Client: How can a binder grip a surface where positively charged side chains sit among greasy ones, beside an exposed strand edge? My target is small ubiquitin-related modifier 2-like from Salvia hispanica.

Target: MADAKIEISFKNQAGEQMYVRVKVSTEIKRLLKSYCIQKHLEYGTVDFYLEGIRVPRIGTIGQAGLKDDDIIDVVAPVFGGGPSNPSC

Starting nanobody: QVQLQESGGGLVQPGGSLTLSCAASGYTGIIDAMGWFRQAPGKENEGVAAIDYDGDIITYADSVKGRFTISRDNAKDTVYLRMNSLKPEDTAIYYCASLVYDRRLRKLILYWGQGTQVTVSS

Consultant: All structures and outcomes here are computed, not measured. Numbering is sequential along each chain, not by antibody convention. Initially, binder D56, I58, Y60 and D62 pair their backbones with target K23, R21, Y19 and Q17. Binder D52 and D56 form salt bridges with R30 on the target's helix, while binder F37 and L99 rest against target I37.

Client: Does D52H with R104A make the association less stable?

Consultant: No, it is predicted to be more stable, and this mutant becomes the current lead. In CDR2, H52 trades the salt bridge for packing against target R30 and hydrogen bonds to R30 and S34. Binder position 104 makes no lasting contact either way, so histidine is the likelier cause, though the mutations aren't separated.

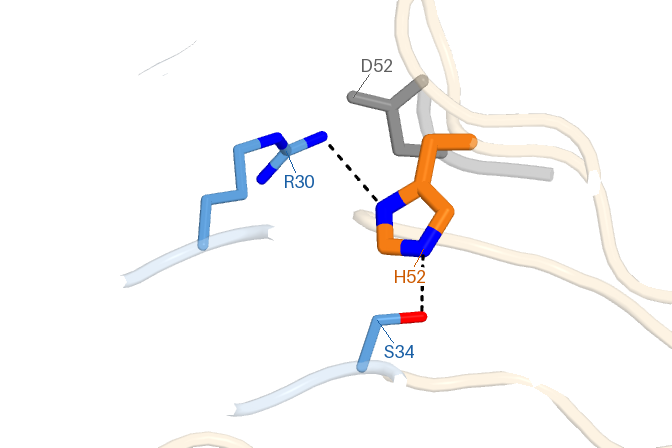
D52H beside target R30 and S34, with the old side chain gray, the new one orange and target residues blue. These views use one predicted model apiece and draw its polar contacts as dashes; the discussion ignores those that don't recur across predictions.

Client: Tell me if D56L with I58Q compromises binding.

Consultant: Yes, predicted binding suffers badly, and no reliable pose emerges. Leucine cannot keep D56's salt bridge to target R30, a plausible cause, but I58Q also alters a residue in the paired strand.

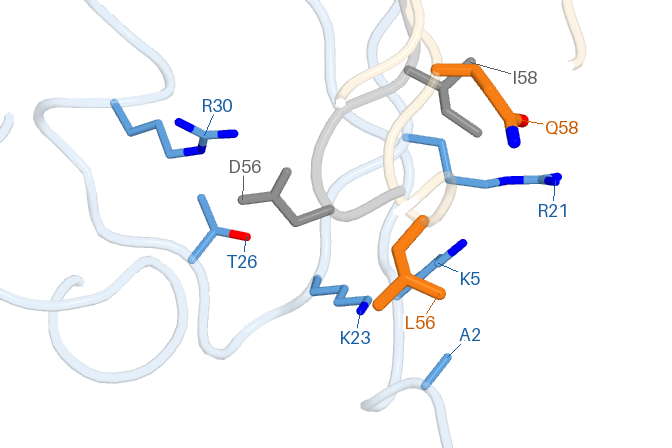
D56L and I58Q overlaid on the lead's pose, near target R21, K23 and R30.

Client: How does I58E alter recognition of the target?

Consultant: Predicted recognition worsens. Glutamate keeps the backbone bond to target R21 and adds salt bridges to K5 and R21, but contacts with target T26, I37 and Q38 disappear elsewhere. The new charge pairs apparently don't repay those losses.

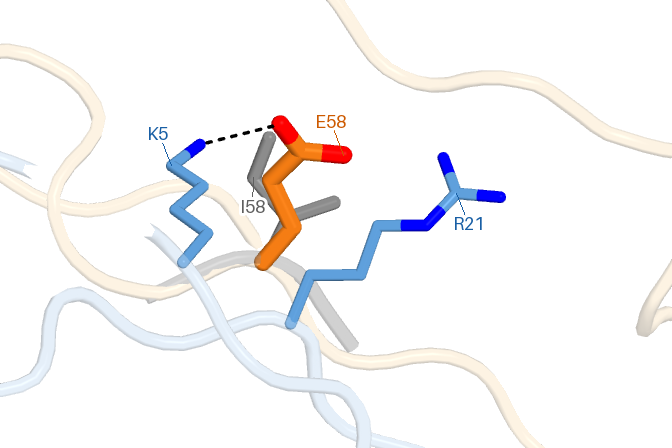
I58E beside target K5 and R21.

Client: Could D56Q with L99V weaken the interaction?

Consultant: Yes, it is expected to. Q56 keeps the backbone pairing but offers target R30 a hydrogen bond in place of a salt bridge, while V99 still touches target I37. Binder H52 also loses its bond to target S34. Either mutation could be responsible.

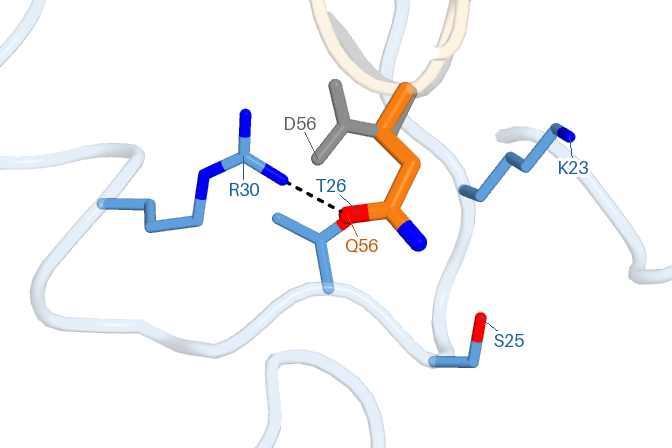
D56Q beside target K23, T26 and R30.

Client: Following D32N, how does binding compare with the current lead?

Consultant: It is predicted to be far worse, with no dependable pose. D32, in CDR1, forms a salt bridge with target R30. Asparagine is similar in size but neutral, which suggests the charge matters.

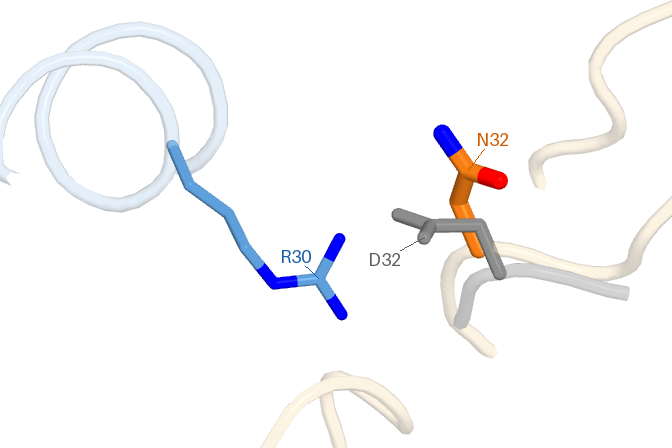
D32N overlaid on the lead's pose, near target R30.

Client: Describe how the I57S mutant binds relative to the lead.

Consultant: Much more weakly, by prediction, and it cannot be placed with confidence. I57 nestles against target T26, R30 and L31. Small, polar serine probably leaves that space unfilled.

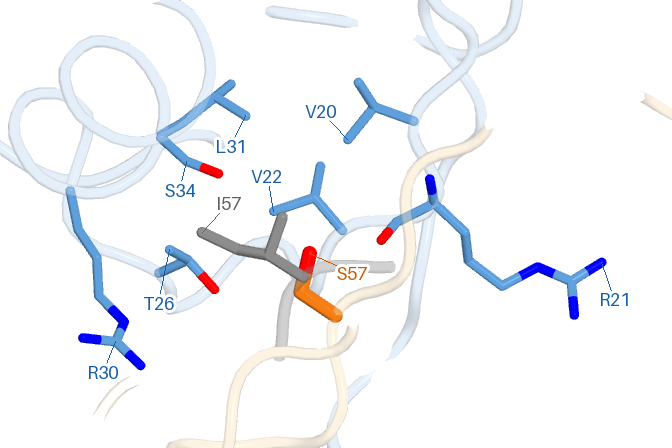
I57S overlaid on the lead's pose, near target T26, R30 and L31.

Client: Does D32E with L99R destabilise the association?

Consultant: Yes, computed stability falls sharply, leaving the pose uncertain. E32 retains the charge that pairs with target R30, whereas R99 puts a long cation where CDR3's leucine met hydrophobic target I37. This mutant alone can't apportion blame.

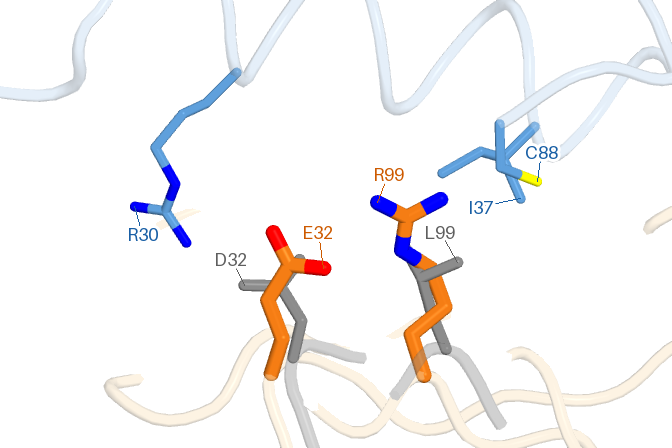
L99R and D32E with target R30, I37 and C88.

Client: Tell me whether I57Y compromises binding.

Consultant: Yes, severely in the prediction, which finds no convincing pose. Tyrosine may be too bulky for isoleucine's place against target T26, R30 and L31. Together with serine's result, that suggests a closely fitted hydrophobic site.

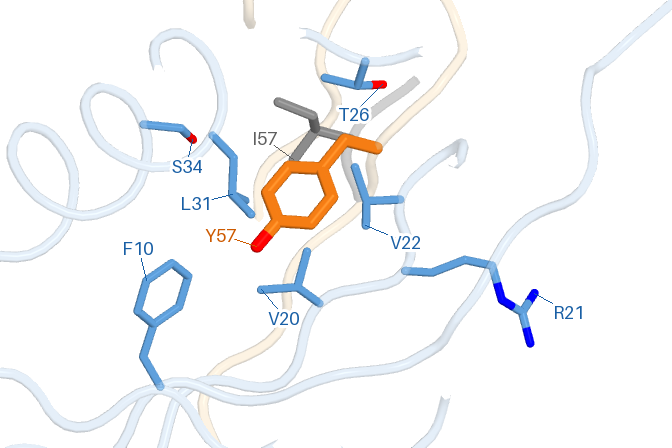
I57Y overlaid on the lead's pose, near target V22, T26 and L31.

Client: How does Y53R change recognition?

Consultant: Predicted recognition improves, and Y53R joins the lead. Tyrosine only grazes target R30, while arginine brings a like charge close to it. The binder also loses H52's hydrogen bond to R30 and some packing on target I37 and H40. These contacts don't explain the gain.

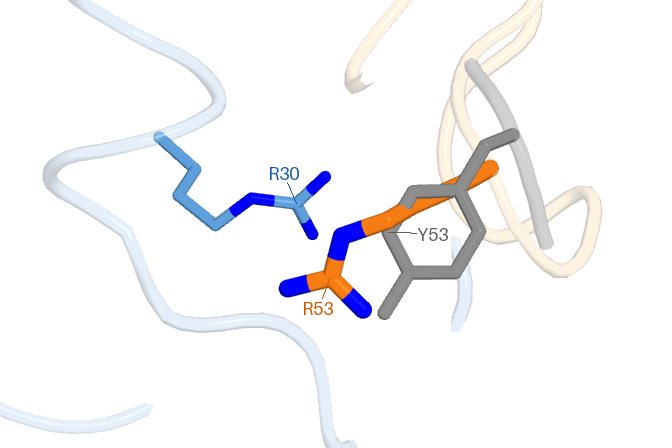
Y53R beside target R30.

Client: Could D32E alone weaken the interaction?

Consultant: Unlikely; it is predicted to strengthen it, and is carried forward. The longer acid keeps the salt bridge to target R30, perhaps at a more comfortable reach. Binder D56 regains a salt bridge to target K23, and binder L110 again meets target I37. This points to L99R as the earlier pair's problem, although the lead has since changed.

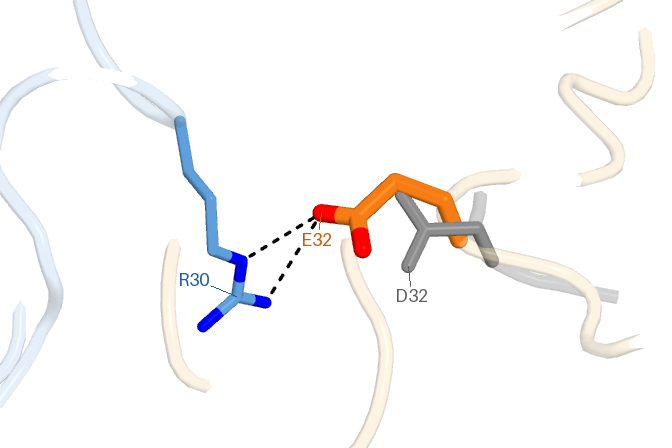
D32E beside target R30.

Client: Following G55N and I58A, how does binding compare with the current lead?

Consultant: It is computed to be far worse, with no trustworthy pose. G55 only brushes target K23, but glycine may allow a turn that CDR2 needs. Alanine may support the strand pairing with target R21 less well than isoleucine. The two effects can't be separated.

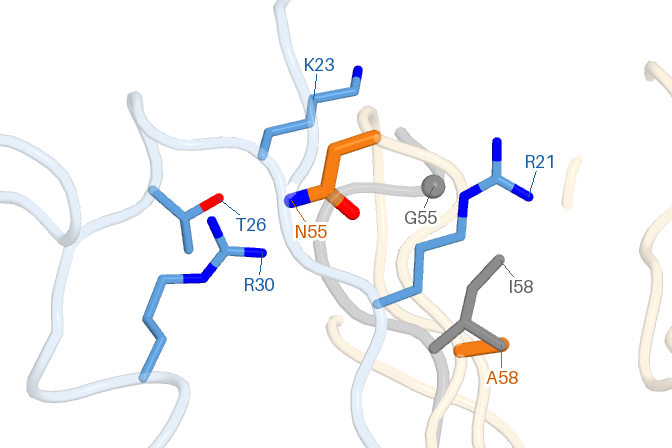
I58A and G55N overlaid on the lead's pose, near target R21 and K23.

Client: Describe how the R53G mutant binds compared with the lead.

Consultant: Far more weakly, as modelled. In the lead, R53 lies against target R30 despite their like charges, and glycine gives up nearly all that contact. Hydrogen bonds to target S34 and K23 and packing on L31 also go, perhaps because the loop loosens.

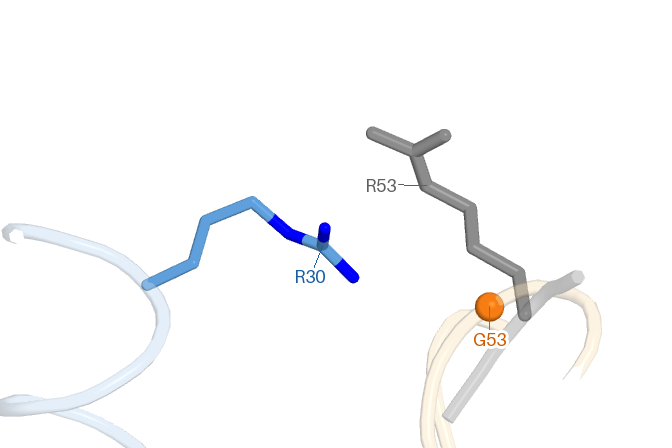
R53G beside target R30.

Client: Does E32N make the complex less stable?

Consultant: Yes, far less stable by prediction, and no reliable pose is found. Asparagine cannot keep the salt bridge to target R30, again suggesting that this position needs an acid.

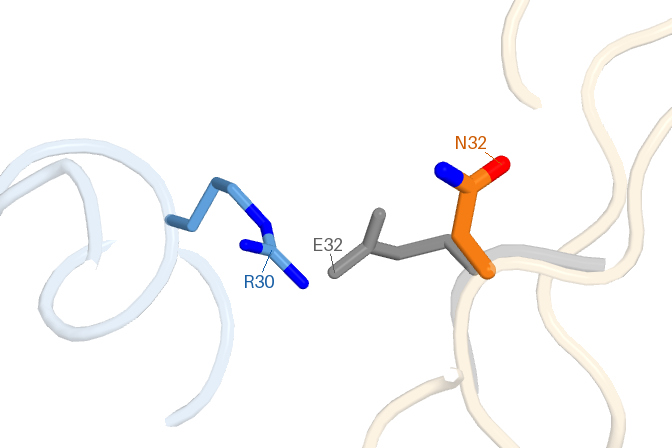
E32N overlaid on the lead's pose, near target R30.

Client: Tell me if D54N with D56S compromises binding.

Consultant: Yes, expected binding drops steeply, and the pose is unresolved. D54 hydrogen-bonds to target K23 through a backbone contact, while D56 forms salt bridges with K23 and R30. Removing both acids probably leaves this basic patch poorly matched, though each mutation's share is unknown.

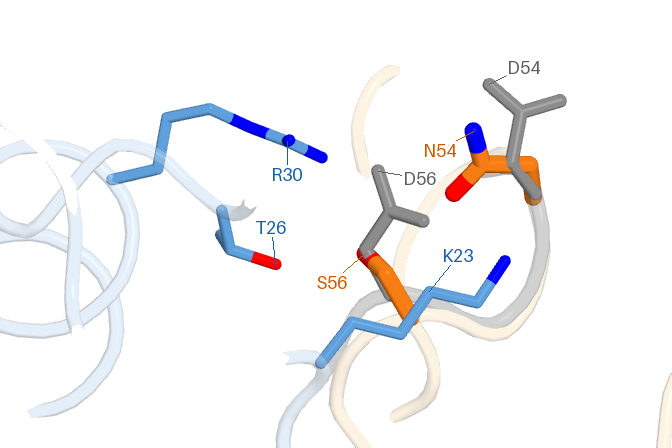
D56S and D54N overlaid on the lead's pose, near target K23, T26 and R30.

Client: How does D56E alter recognition?

Consultant: Predicted recognition worsens greatly. Glutamate keeps the backbone bond to target K23 and the salt bridge to R30, but no longer pairs its charge with K23 or packs against R30. Side-chain length seems to matter here as well as charge.

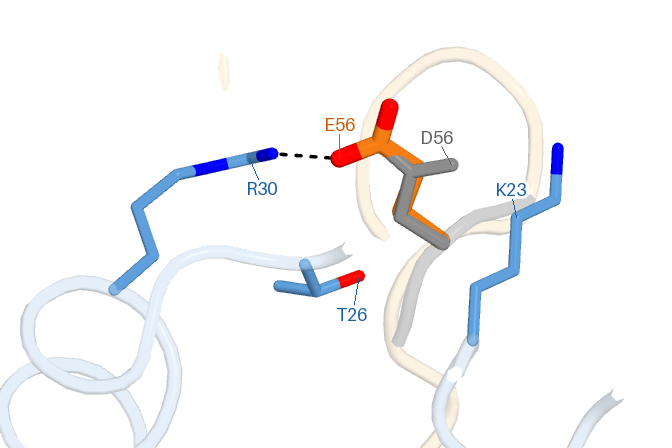
D56E beside target K23, T26 and R30.

Client: Could R53F weaken the interaction?

Consultant: Yes, a large loss is predicted. Phenylalanine makes no lasting contact where arginine lay against target R30, and binder D56 loses its salt bridge to target K23. Since tyrosine and glycine also trail arginine, a long, flexible side chain may fit best.

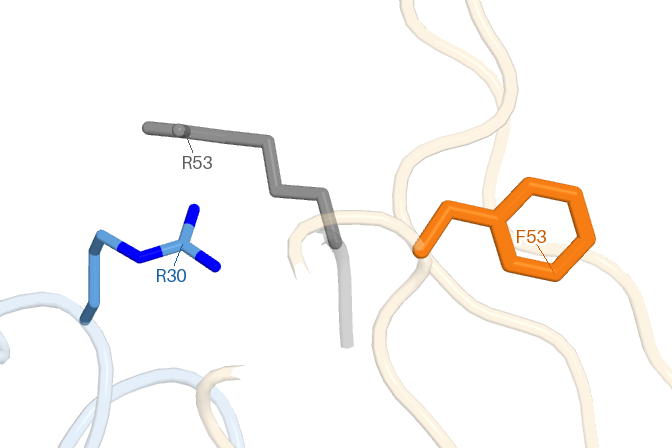
R53F beside target R30.

Client: Following T59E and L99Q, how does binding compare with the lead?

Consultant: It is predicted to be far worse, and the binder shifts position. T59 touched target M18 and hydrogen-bonded to Q38, while L99 rested on target I37. Their replacements merely skim target G44 and P77. Added polarity at either partly greasy spot could be the cause.

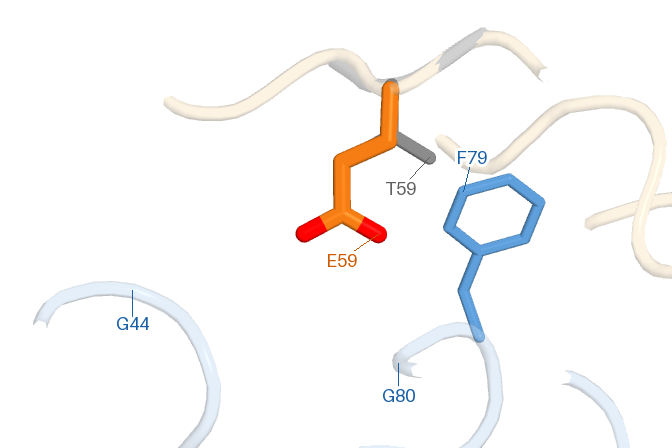
T59E with the old binder overlaid on the new pose, near target G44, F79 and G80.

Client: Which design comes out best overall?

Consultant: The one carrying D32E, D52H, Y53R and R104A. Its predicted binding is far better than the starting nanobody's, and its interface is confidently modelled.

Final design: QVQLQESGGGLVQPGGSLTLSCAASGYTGIIEAMGWFRQAPGKENEGVAAIHRDGDIITYADSVKGRFTISRDNAKDTVYLRMNSLKPEDTAIYYCASLVYDRALRKLILYWGQGTQVTVSS

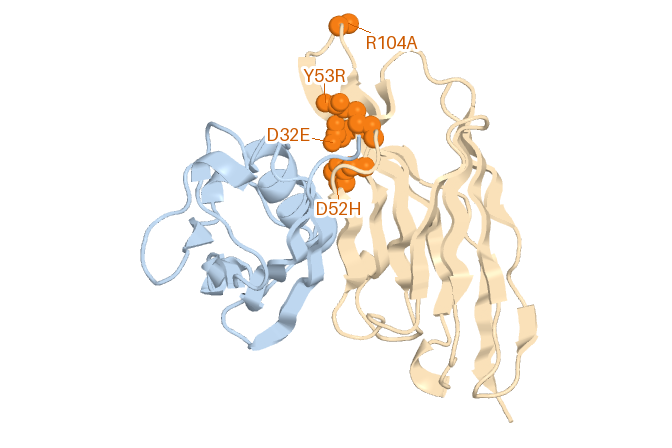
The whole final complex, with the target pale blue, the binder pale orange and side chains that differ from the start as orange spheres.

Client: What does this target want from a binder?

Consultant: The predictions favor surrounding target R30 with acids of particular lengths: glutamate at binder position 32 and aspartate at 56, which also reaches target K23. They favor arginine at 53, for reasons that remain unclear, and isoleucine at 57 against target T26, R30 and L31. Histidine at 52 supplies a hydrogen bond to target S34.

The favored design also keeps the backbone pairing through binder positions 56, 58, 60 and 62, leucines at 99 and 110 against target I37, and framework F37 and N45 beside target H40.

The predictions argue against neutralising binder position 32, lengthening 56, putting serine or tyrosine at 57, or placing glycine or an aromatic ring at 53. Replacing G55, T59 or L99, or neutralising D54 or D56, also looks risky, though that evidence comes only from paired mutations. As I58E suggests, extra salt bridges need not help when contacts elsewhere are lost.